Designing an antibody Fv against toxin RelE1

The binder covers a mostly helical surface of toxin RelE1 from Caulobacter vibrioides, where hydrophobic side chains lie among charged ones.

Target sequence: MTFTVLVSVRAKRDFNRLIVWLVERDPRAAARLGPLLEAALDSLTEAPSRGRSVGPTTREISIPFGQSAYVIRYRLLGSSVHVTRIWHGLEQR

Starting design: VH: QVQLVQSGAEVKKPGASVKVSCKASGYTFTNDLINWVRQATGQGLEWMGWILPKSGFTGYAQKFQGRVTMTRNTSISTAYMELSSLRSEDTAVYYCARTPLSEDRFPLGYWGQGTTVTVSS VL: QSVLTQPPSVSAAPGQKVTISCSGSSSKIGLGFISWYQQLPGTAPKLLIYDDDERPSGIPDRFSGSKSGTSATLGITGLQTGDEADYYCGTLGVGDIPRLVFGGGTKLTVL

Backbone model:
């Protein structure tokens, strides 16, 4: 079963913010983050229920990255996955 | 107004190196990425890499890793791209293009006029 | 190995409308904002659309962008012979971040 993954404007801005922060400080880490997030989003087309439940329709997955993690928050609605936010694990959310 | 003005056409032999310059004006040169993109005749656009002038940090496409070096001189607002060990398939127009370093967008809003590099024996 | 797929060519008569598609995986199309570039013969590419659907100053409103799921679309209405060009979609690449990823380009012929 394949789910349609839709990324909100806010989540796209979250991604750009995270990349900008890394480009200015650690360009090699910036180069690694994109592929990891891509693989994580691709995984949601196959197995979106694997995320930790944080609300009635809302789930999160964590992507390990060095000594920390990135978090993707999404809503699972029917056969659609709506990515709403992307954070670094230490950010306030 | 934003301008990117590139150095003139180059003719090189295989095995040589070429260094293309890109002089920026009309914005704060140090704060935004300069990308290098090339286009062989009749082909699409091929991204080569970027430099952040403020830090000198670079990111290179894997295809060019080891052959490309991107540098800048912030005092004259100029970025440089040097490609070594040239081959005939490096014959292309080389463009510099500005990417604003902004959370909301990464468009290539301003492009240099292009520098034709011809590699022939 | 472009991860963004465009038709190699499209054509339409003056005054008509045409659309150019740009497709990829949900992660590649959906994660980043899409830009569109026009390249007139013998010239550098020019930014036509950014942030999926925004026009820079000086771009007429007959050019429009949209994005849905795994696809982005450039729409051109009121075609003019001067619109004959190559058109590229692009995004901040998800494969080699930070990198710019371009589609293979679409040649528009105005008949």
């Amino acid at each position: 079963m394949t789910f349609t993954v839709l990324v909100s404007v806010r989540a796209k801005r979250d991604f750009n913010r995270l990349i900008v922060w890394l480009v200015e400080r650690d360009p090699r880490a910036a180069a690694r983050l994109g592929p990891l997030l891509e693989a994580a989003l691709d995984s949601l087309t196959e197995a979106p229920s694997r995320g930790r439940s944080v609300g009635p329709t809302t789930r999160e997955i964590s992507i390990p990255f060095g000594q920390s993690a990135y978090v993707i928050r999404y809503r699972l609605l029917g056969s659609s996955v709506h990515v709403t936010r992307i954070w670094h694990g230490l950010e306030q959310r | 107004q934003v301008q990117l003005v590139q150095s003139g056409a180059e003719v090189k032999k295989p095995g040589a190196s070429v260094k293309v310059s890109c002089k920026a004006s009309g914005y704060t040169f140090t704060n935004d990425l300069i990308n290098w993109v090339r286009q062989a005749t009749g082909q699409g656009l091929e991204w080569m890499g970027w430099i952040l002038p403020k830090s000198g940090f670079t990111g290179y496409a894997q295809k060019f890793q080891g052959r490309v070096t991107m540098t800048r001189n912030t005092s004259i607002s100029t970025a440089y791209m040097e490609l070594s060990s040239l081959r005939s398939e490096d014959t292309a127009v080389y463009y510099c293009a500005r990417t604003p370093l902004s959370e909301d967008r990464f468009p290539l809003g301003y492009w240099g006029q292009g520098t034709t590099v011809t590699v022939s024996s | 190995q472009s991860v963004l797929t465009q038709p190699p060519s499209v054509s339409a008569a003056p005054g008509q409308k045409v659309t150019i598609s740009c497709s990829g995986s949900s992660s590649k199309i959906g994660l980043g904002f899409i830009s569109w570039y026009q390249q007139l013969p013998g010239t550098a590419p020019k930014l036509l659309i950014y942030d999926d659907d925004e026009r820079p100053s000086g771009i007429p409103d007959r050019f429009s962008g949209s994005k849905s799921g795994t696809s982005a679309t450039l729409g051109i209405t009121g075609l003019q012979t001067g619109d004959e060009a190559d058109y590229y979609c692009g995004t901040l690449g998800v494969g080699d971040i930070p990198r710019l990823v371009f589609g293979g380009g679409t040649k528009l012929t105005v008949l």

Every structure and binding effect described here is a computed prediction, not a measurement. Binder residues are marked VH or VL, unmarked residues belong to the target, and numbering runs sequentially along each chain.

Candidate 1. VL Gly32 grazes Lys12, and VL Pro98 rests on Val23 and Ala30. Do VL Gly32→Thr and VL Pro98→Val reduce predicted affinity? Prediction: No, they raise it, and this becomes the working design. Both positions keep their partners, while VL Lys28 loses its packing against Glu38, so the contacts do not explain the gain.

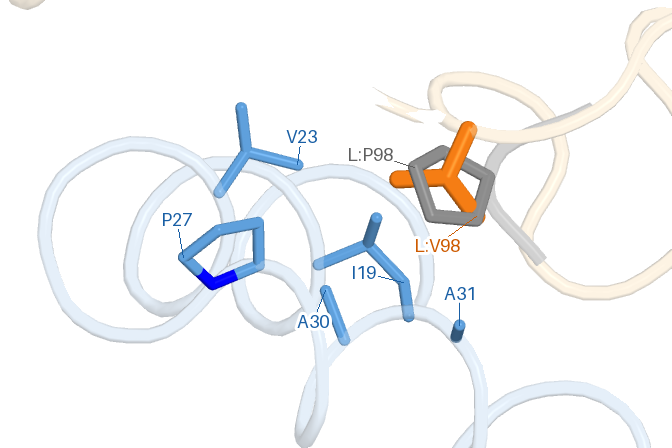
VL Pro98→Val, old side chain gray and new orange, with target Ile19, Val23, Pro27, Ala30 and Ala31 in blue. Each close-up shows one of several predicted models, with close polar atoms joined by dashes; some don't hold up in repeat predictions, and the text doesn't count them.

Candidate 2. VH Asp104→Gly removes a salt bridge to Arg13, and VL Val98→Pro restores proline against Val23 and Ala30. Is modelled affinity enhanced over the working design? Prediction: No, it is comparable, and neither substitution is kept. The glycine retains a backbone hydrogen bond to Asn16, and the proline adds Ile19. The salt bridge may be dispensable, or new packing may offset its loss.

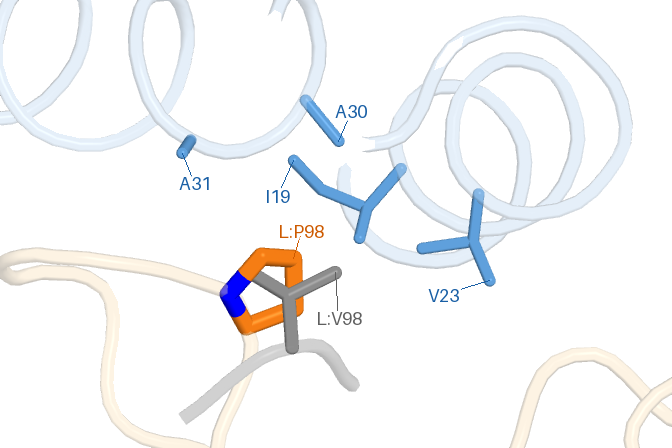
VL Val98→Pro beside Ile19, Val23, Ala30 and Ala31.

Candidate 3. VH Phe57 lies across Glu24, Arg25 and Pro27, and VL Val94 meets Gly34. Do VH Phe57→Met and VL Val94→Leu weaken or strengthen the computed association? Prediction: They weaken it. The methionine holds only Pro27, and the leucine turns to Phe15. The binder shifts, parting VH Trp50 from Val23 and VH Leu52 from Glu24, which may outweigh its new contacts.

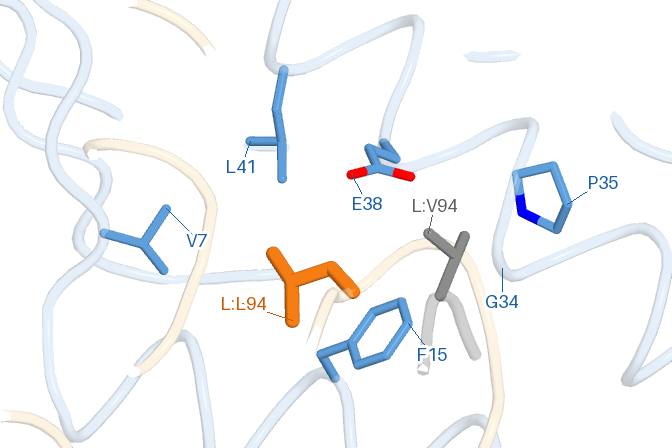
VL Val94→Leu near Phe15, Gly34, Pro35 and Glu38.

Candidate 4. VH Phe57→Gln replaces that same ring, and VH Arg105→Gln removes a positive charge near Arg13. Would you expect tighter or looser binding? Prediction: Probably looser. VH Gln57 keeps only Pro27, and VH Gln105 skims Asn16 and Val20. Any relief from charge repulsion seems insufficient to pay for the pair.

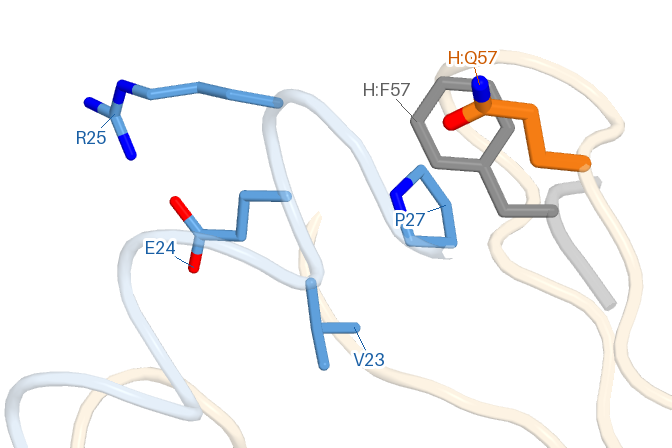
VH Phe57→Gln beside Val23, Glu24, Arg25 and Pro27.

Candidate 5. VH Phe57→Met and VH Arg105→Trp again replace the ring over Glu24, Arg25 and Pro27 and the charge near Arg13. Is this a poorer predicted binder than the working design? Prediction: Yes, poorer. The tryptophan gains Asn16 and a backbone hydrogen bond to Lys12, but the methionine touches only Pro27. The binder moves, and lost VH packing on Val20, Val23 and Glu24 is a plausible cost.

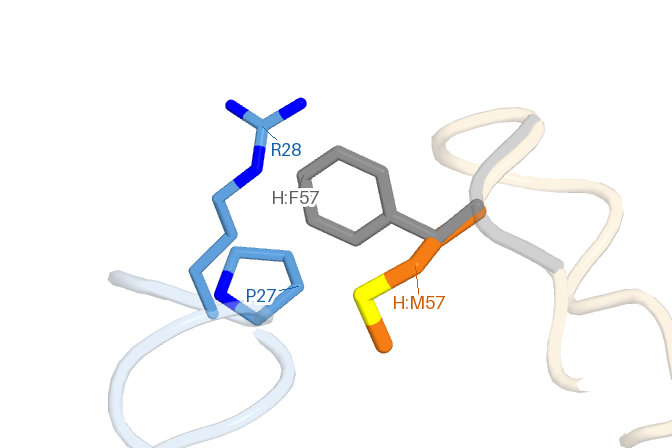
VH Phe57→Met near Pro27 and Arg28, with the old binder overlaid on the new pose.

Candidate 6. VH Arg105 sits near Arg13, VL Leu31 against Phe15, Glu38 and Leu41, and VL Val98 against Val23 and Ala30. Do VH Arg105→Trp, VL Leu31→His and VL Val98→Phe reduce expected affinity? Prediction: Yes, they reduce it. The tryptophan covers Phe15, Asn16 and Ile19, the histidine moves toward Val5, Asp42 and Thr45, and the phenylalanine adds Ala31. Accommodating three rings may be what displaces the binder, which again sheds VH contacts with Val20, Val23 and Glu24.

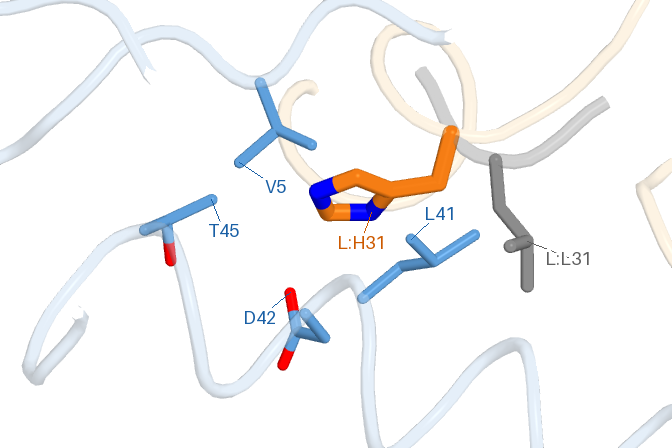
VL Leu31→His near Val5, Leu41, Asp42 and Thr45, with the old binder overlaid on the new pose.

Candidate 7. VH Arg105 neighbours Arg13, VH Phe106 presses on Asn16 and Val20, and VL Ser26 brushes Asp42. Do VH Arg105→Gln, VH Phe106→Asn and VL Ser26→Tyr enhance predicted affinity? Prediction: No, they diminish it. The tyrosine lies against Val5 and Val7 and hydrogen-bonds to their backbone, but the glutamine hardly reaches Asn16 and the asparagine has no lasting partner. Losing the VH Phe106 ring likely outweighs the new strand contacts.

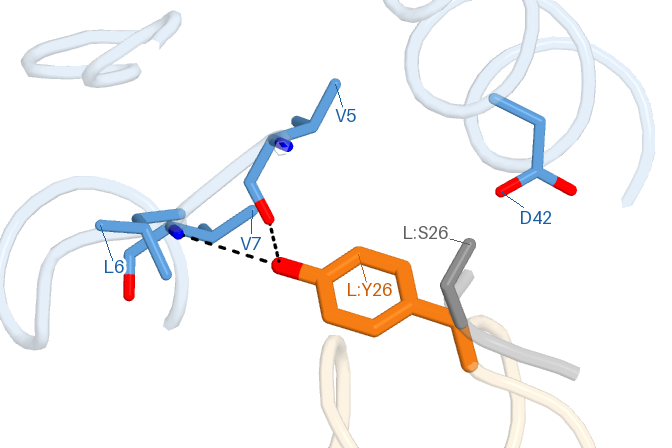
VL Ser26→Tyr beside Val5, Leu6, Val7 and Asp42.

Candidate 8. VH Leu52 touches Glu24, VH Asp104 pairs with Arg13, and VL Gly30 scarcely reaches Val7 and Lys12. Do VH Leu52→Tyr, VH Asp104→Asn and VL Gly30→Ile weaken or strengthen the modelled association? Prediction: They strengthen it greatly, and all three enter the working design. The tyrosine stays on Glu24, while the asparagine trades the salt bridge for packing against Arg17 and keeps its backbone bond to Asn16. The isoleucine covers Val7 and Leu41. Burying that hydrophobic patch plausibly helps, though no substitution is tested alone.

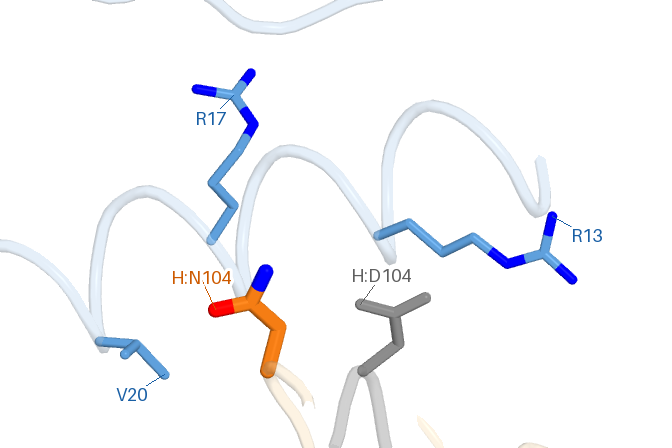
VH Asp104→Asn beside Arg13, Arg17 and Val20.

Candidate 9. VH Pro107 has no stable target contact, and VL Val94 rests on Gly34. With VH Pro107→Asp and VL Val94→Thr, would you expect tighter or looser binding? Prediction: Slightly tighter, and both join the working design. The aspartate also finds no steady partner. The threonine adds Ala31, and neighbouring VL Gly95 forms a backbone-to-backbone hydrogen bond with that alanine, suggesting a better-seated loop.

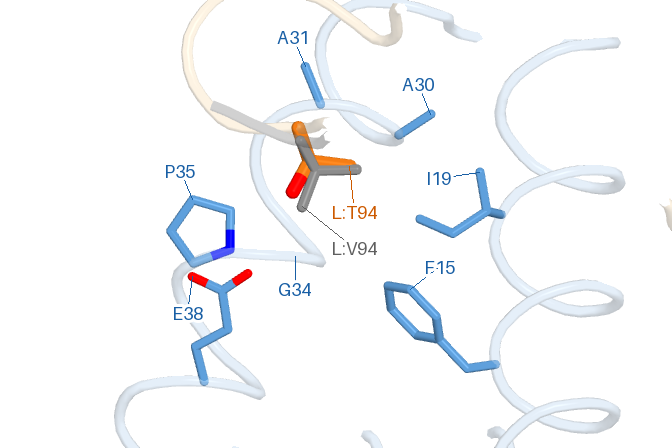
VL Val94→Thr near Ala30, Ala31, Gly34 and Pro35.

Candidate 10. VL Thr94 contacts Ala31 and Gly34, VL Gly95 bonds to Ala31, and VL Ile97 grazes it. Do VL Thr94→Pro, VL Gly95→Leu and VL Ile97→Leu make a poorer predicted binder? Prediction: Yes, a poorer one. VL Leu97 gains Phe15, Gly34 and Glu38, but the other two make only glancing contacts, and the backbone bond disappears. Adding a rigid proline while removing a flexible glycine may distort the loop.

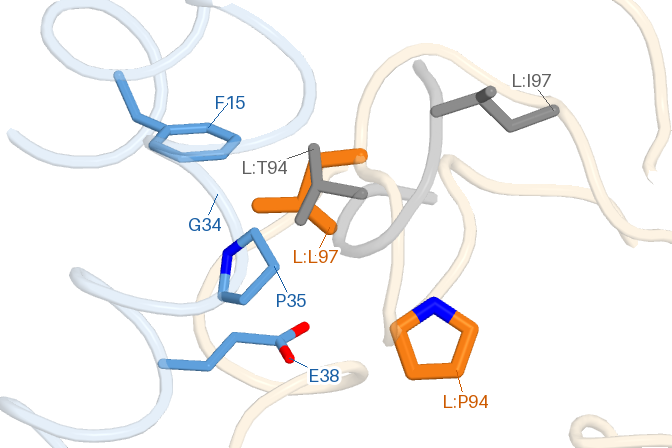
VL Thr94→Pro and VL Ile97→Leu near Phe15, Gly34, Pro35 and Glu38, with the old binder overlaid on the new pose.

Candidate 11. VL Lys28 forms a salt bridge with Glu38, while VL Gly95 and VL Ile97 face Ala31. Do VL Lys28→Ser, VL Gly95→Ser and VL Ile97→Val reduce computed affinity? Prediction: No, they leave it about as it is, and the working design stands. All three new residues touch the target only lightly. The salt bridge and the Ala31 backbone bond both go, so neither seems essential.

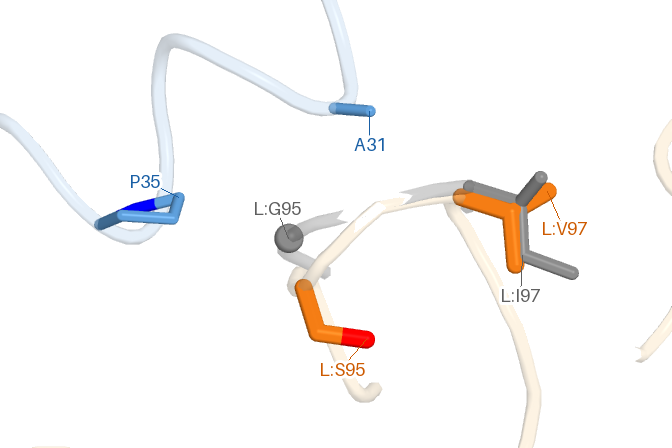
VL Gly95→Ser and VL Ile97→Val beside Ala31 and Pro35.

Candidate 12. VH Asn104 engages Asn16 and Arg17, and VL Lys28 pairs with Glu38. Do VH Asn104→Trp and VL Lys28→Asn enhance modelled affinity? Prediction: No, it is comparable, and neither is kept. The tryptophan adds Val20, and the asparagine touches Glu38 without a salt bridge. VH position 104 may be tolerant because its bond to Asn16 uses the backbone and survives each substitution.

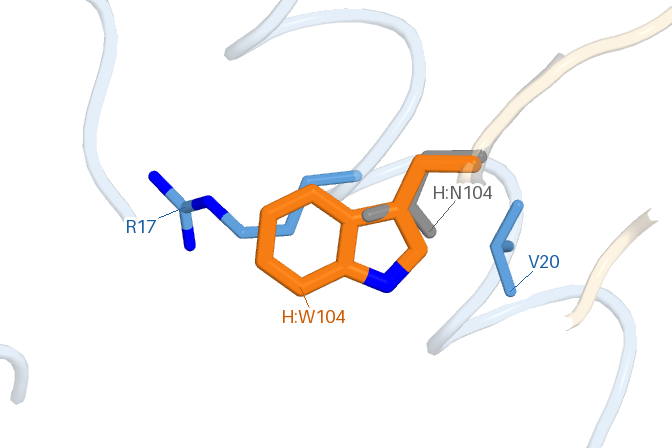
VH Asn104→Trp beside Arg17 and Val20.

Candidate 13. VH Phe57 spans Glu24, Arg25 and Pro27, and VL Ile97 brushes Ala31. Do VH Phe57→Asp and VL Ile97→Val weaken or strengthen the predicted association? Prediction: They do neither appreciably, so the working design stays. The valine still brushes Ala31, and the aspartate keeps only Pro27, just as methionine and glutamine do. This cautions against blaming the earlier setbacks on the missing ring alone.

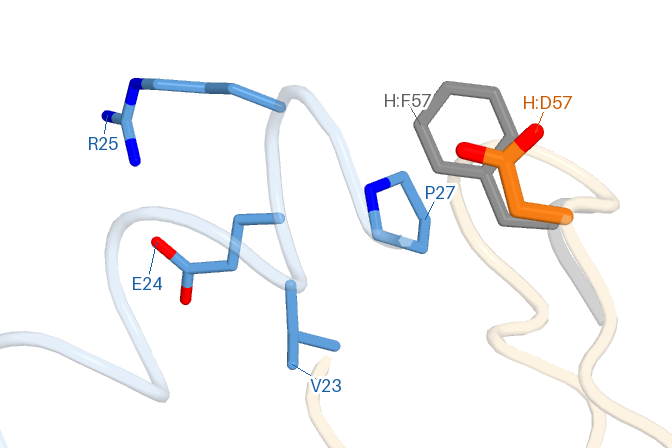
VH Phe57→Asp beside Val23, Glu24, Arg25 and Pro27.

Candidate 14. VH Phe106 covers Asn16, Ile19 and Val20; VL Ile30 meets Val7 and Leu41; VL Phe33 lies on Val9, Lys12 and Arg13. Do VH Phe106→His, VL Ile30→Phe and VL Phe33→Tyr make a poorer modelled binder? Prediction: Yes, far poorer. The histidine retains only Asn16, the new phenylalanine swaps Leu41 for Val5, and the tyrosine leaves Val9 while hydrogen-bonding to the Arg13 backbone. The binder shifts, and its new polar contacts apparently cannot replace the lost hydrophobic fit.

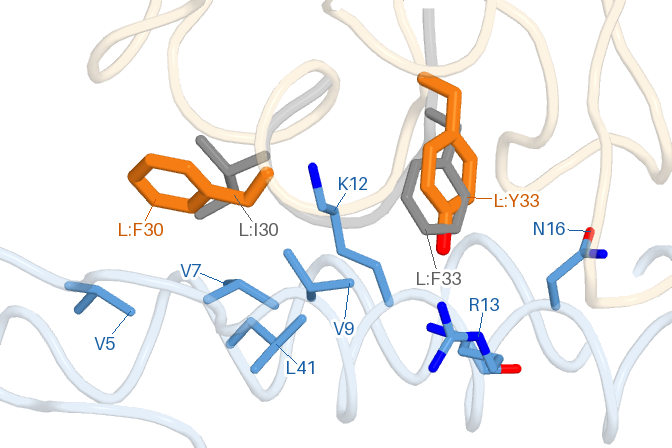
VL Phe33→Tyr and VL Ile30→Phe among Val5, Val7, Val9, Lys12, Arg13 and Leu41.

Candidate 15. VL Ile30 sits on Val7 and Leu41, VL Leu92 on Ile19, and VL Val98 on Ile19, Val23, Ala30 and Ala31. Would you expect VL Ile30→Arg, VL Leu92→Trp and VL Val98→Leu to tighten or loosen binding? Prediction: They loosen it. The arginine adds salt bridges to Glu38 and Asp42, the tryptophan adds Phe15, and the leucine keeps the same partners. VL Ser27 and VL Lys28 lose their packing against Glu38, but the contacts do not clearly explain the decline.

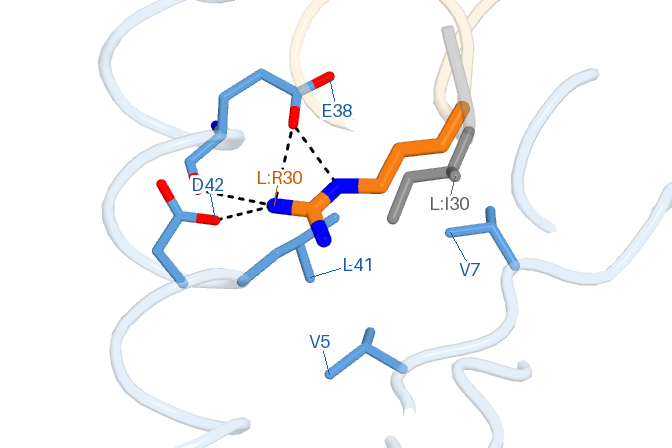
VL Ile30→Arg near Val7, Glu38, Leu41 and Asp42.

Candidate 16. VL Lys28 pairs with Glu38, and VL Thr94 touches Ala31 and Gly34. Do VL Lys28→Ser and VL Thr94→Phe reduce predicted affinity? Prediction: No, it stays about level, and neither is adopted. The serine still touches Glu38, and the ring reaches Phe15, Ile19, Gly34 and Pro35. Meanwhile VL Ile30 loses Leu41 and VL Thr32 loses Phe15, so gains and losses may cancel.

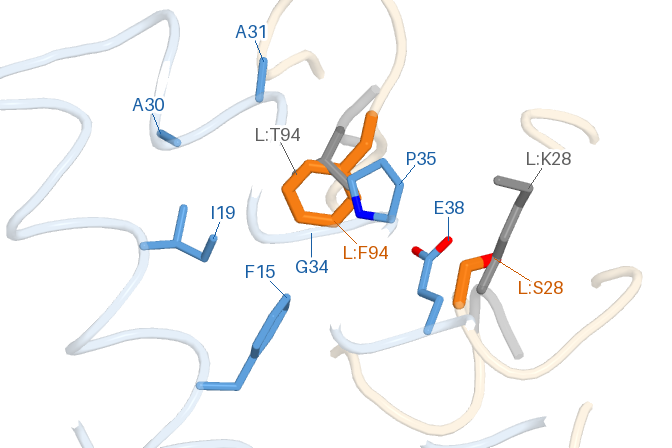
VL Thr94→Phe and VL Lys28→Ser near Phe15, Ile19, Gly34, Pro35 and Glu38.

The best design overall is candidate 9, predicted to bind far better than the start, with a confidently modelled interface. It carries VH Leu52→Tyr, Asp104→Asn and Pro107→Asp, together with VL Gly30→Ile, Gly32→Thr, Val94→Thr and Pro98→Val.

Final design: VH: QVQLVQSGAEVKKPGASVKVSCKASGYTFTNDLINWVRQATGQGLEWMGWIYPKSGFTGYAQKFQGRVTMTRNTSISTAYMELSSLRSEDTAVYYCARTPLSENRFDLGYWGQGTTVTVSS VL: QSVLTQPPSVSAAPGQKVTISCSGSSSKIILTFISWYQQLPGTAPKLLIYDDDERPSGIPDRFSGSKSGTSATLGITGLQTGDEADYYCGTLGTGDIVRLVFGGGTKLTVL

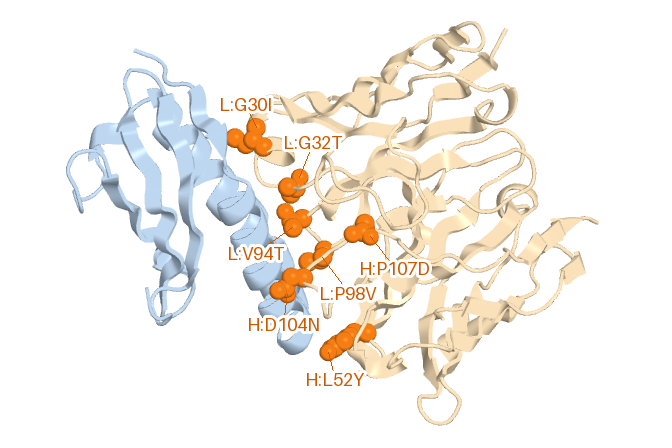
The final complex, target pale blue and binder pale orange, with side chains that differ from the start as orange spheres.

What, then, does this target want? The predictions favor broad hydrophobic coverage: aliphatic VL Ile30 and VL Leu31 over Val7, Phe15 and Leu41, and compact VL Val98 among Ile19, Val23, Ala30 and Ala31. They also favor nonpolar rings, with VL Phe33 over Val9 and VH Phe106 over Ile19 and Val20. In the best model, VL Thr94 fits against Ala31 and Gly34, while aromatic VH Trp50 and VH Tyr52 cover Pro27 and Glu24. VH position 104 and VL position 28 accept varied side chains, and their salt bridges appear optional.

The predictions disfavor combinations that make VH Phe106 polar, replace VH Arg105, put arginine or phenylalanine at VL position 30, or pair VL Pro94 with VL Leu95. Because these substitutions all come in groups, individual blame remains an inference. Across the candidates, extra contacts bring no predicted benefit when they come with a shifted binder and the loss of established packing.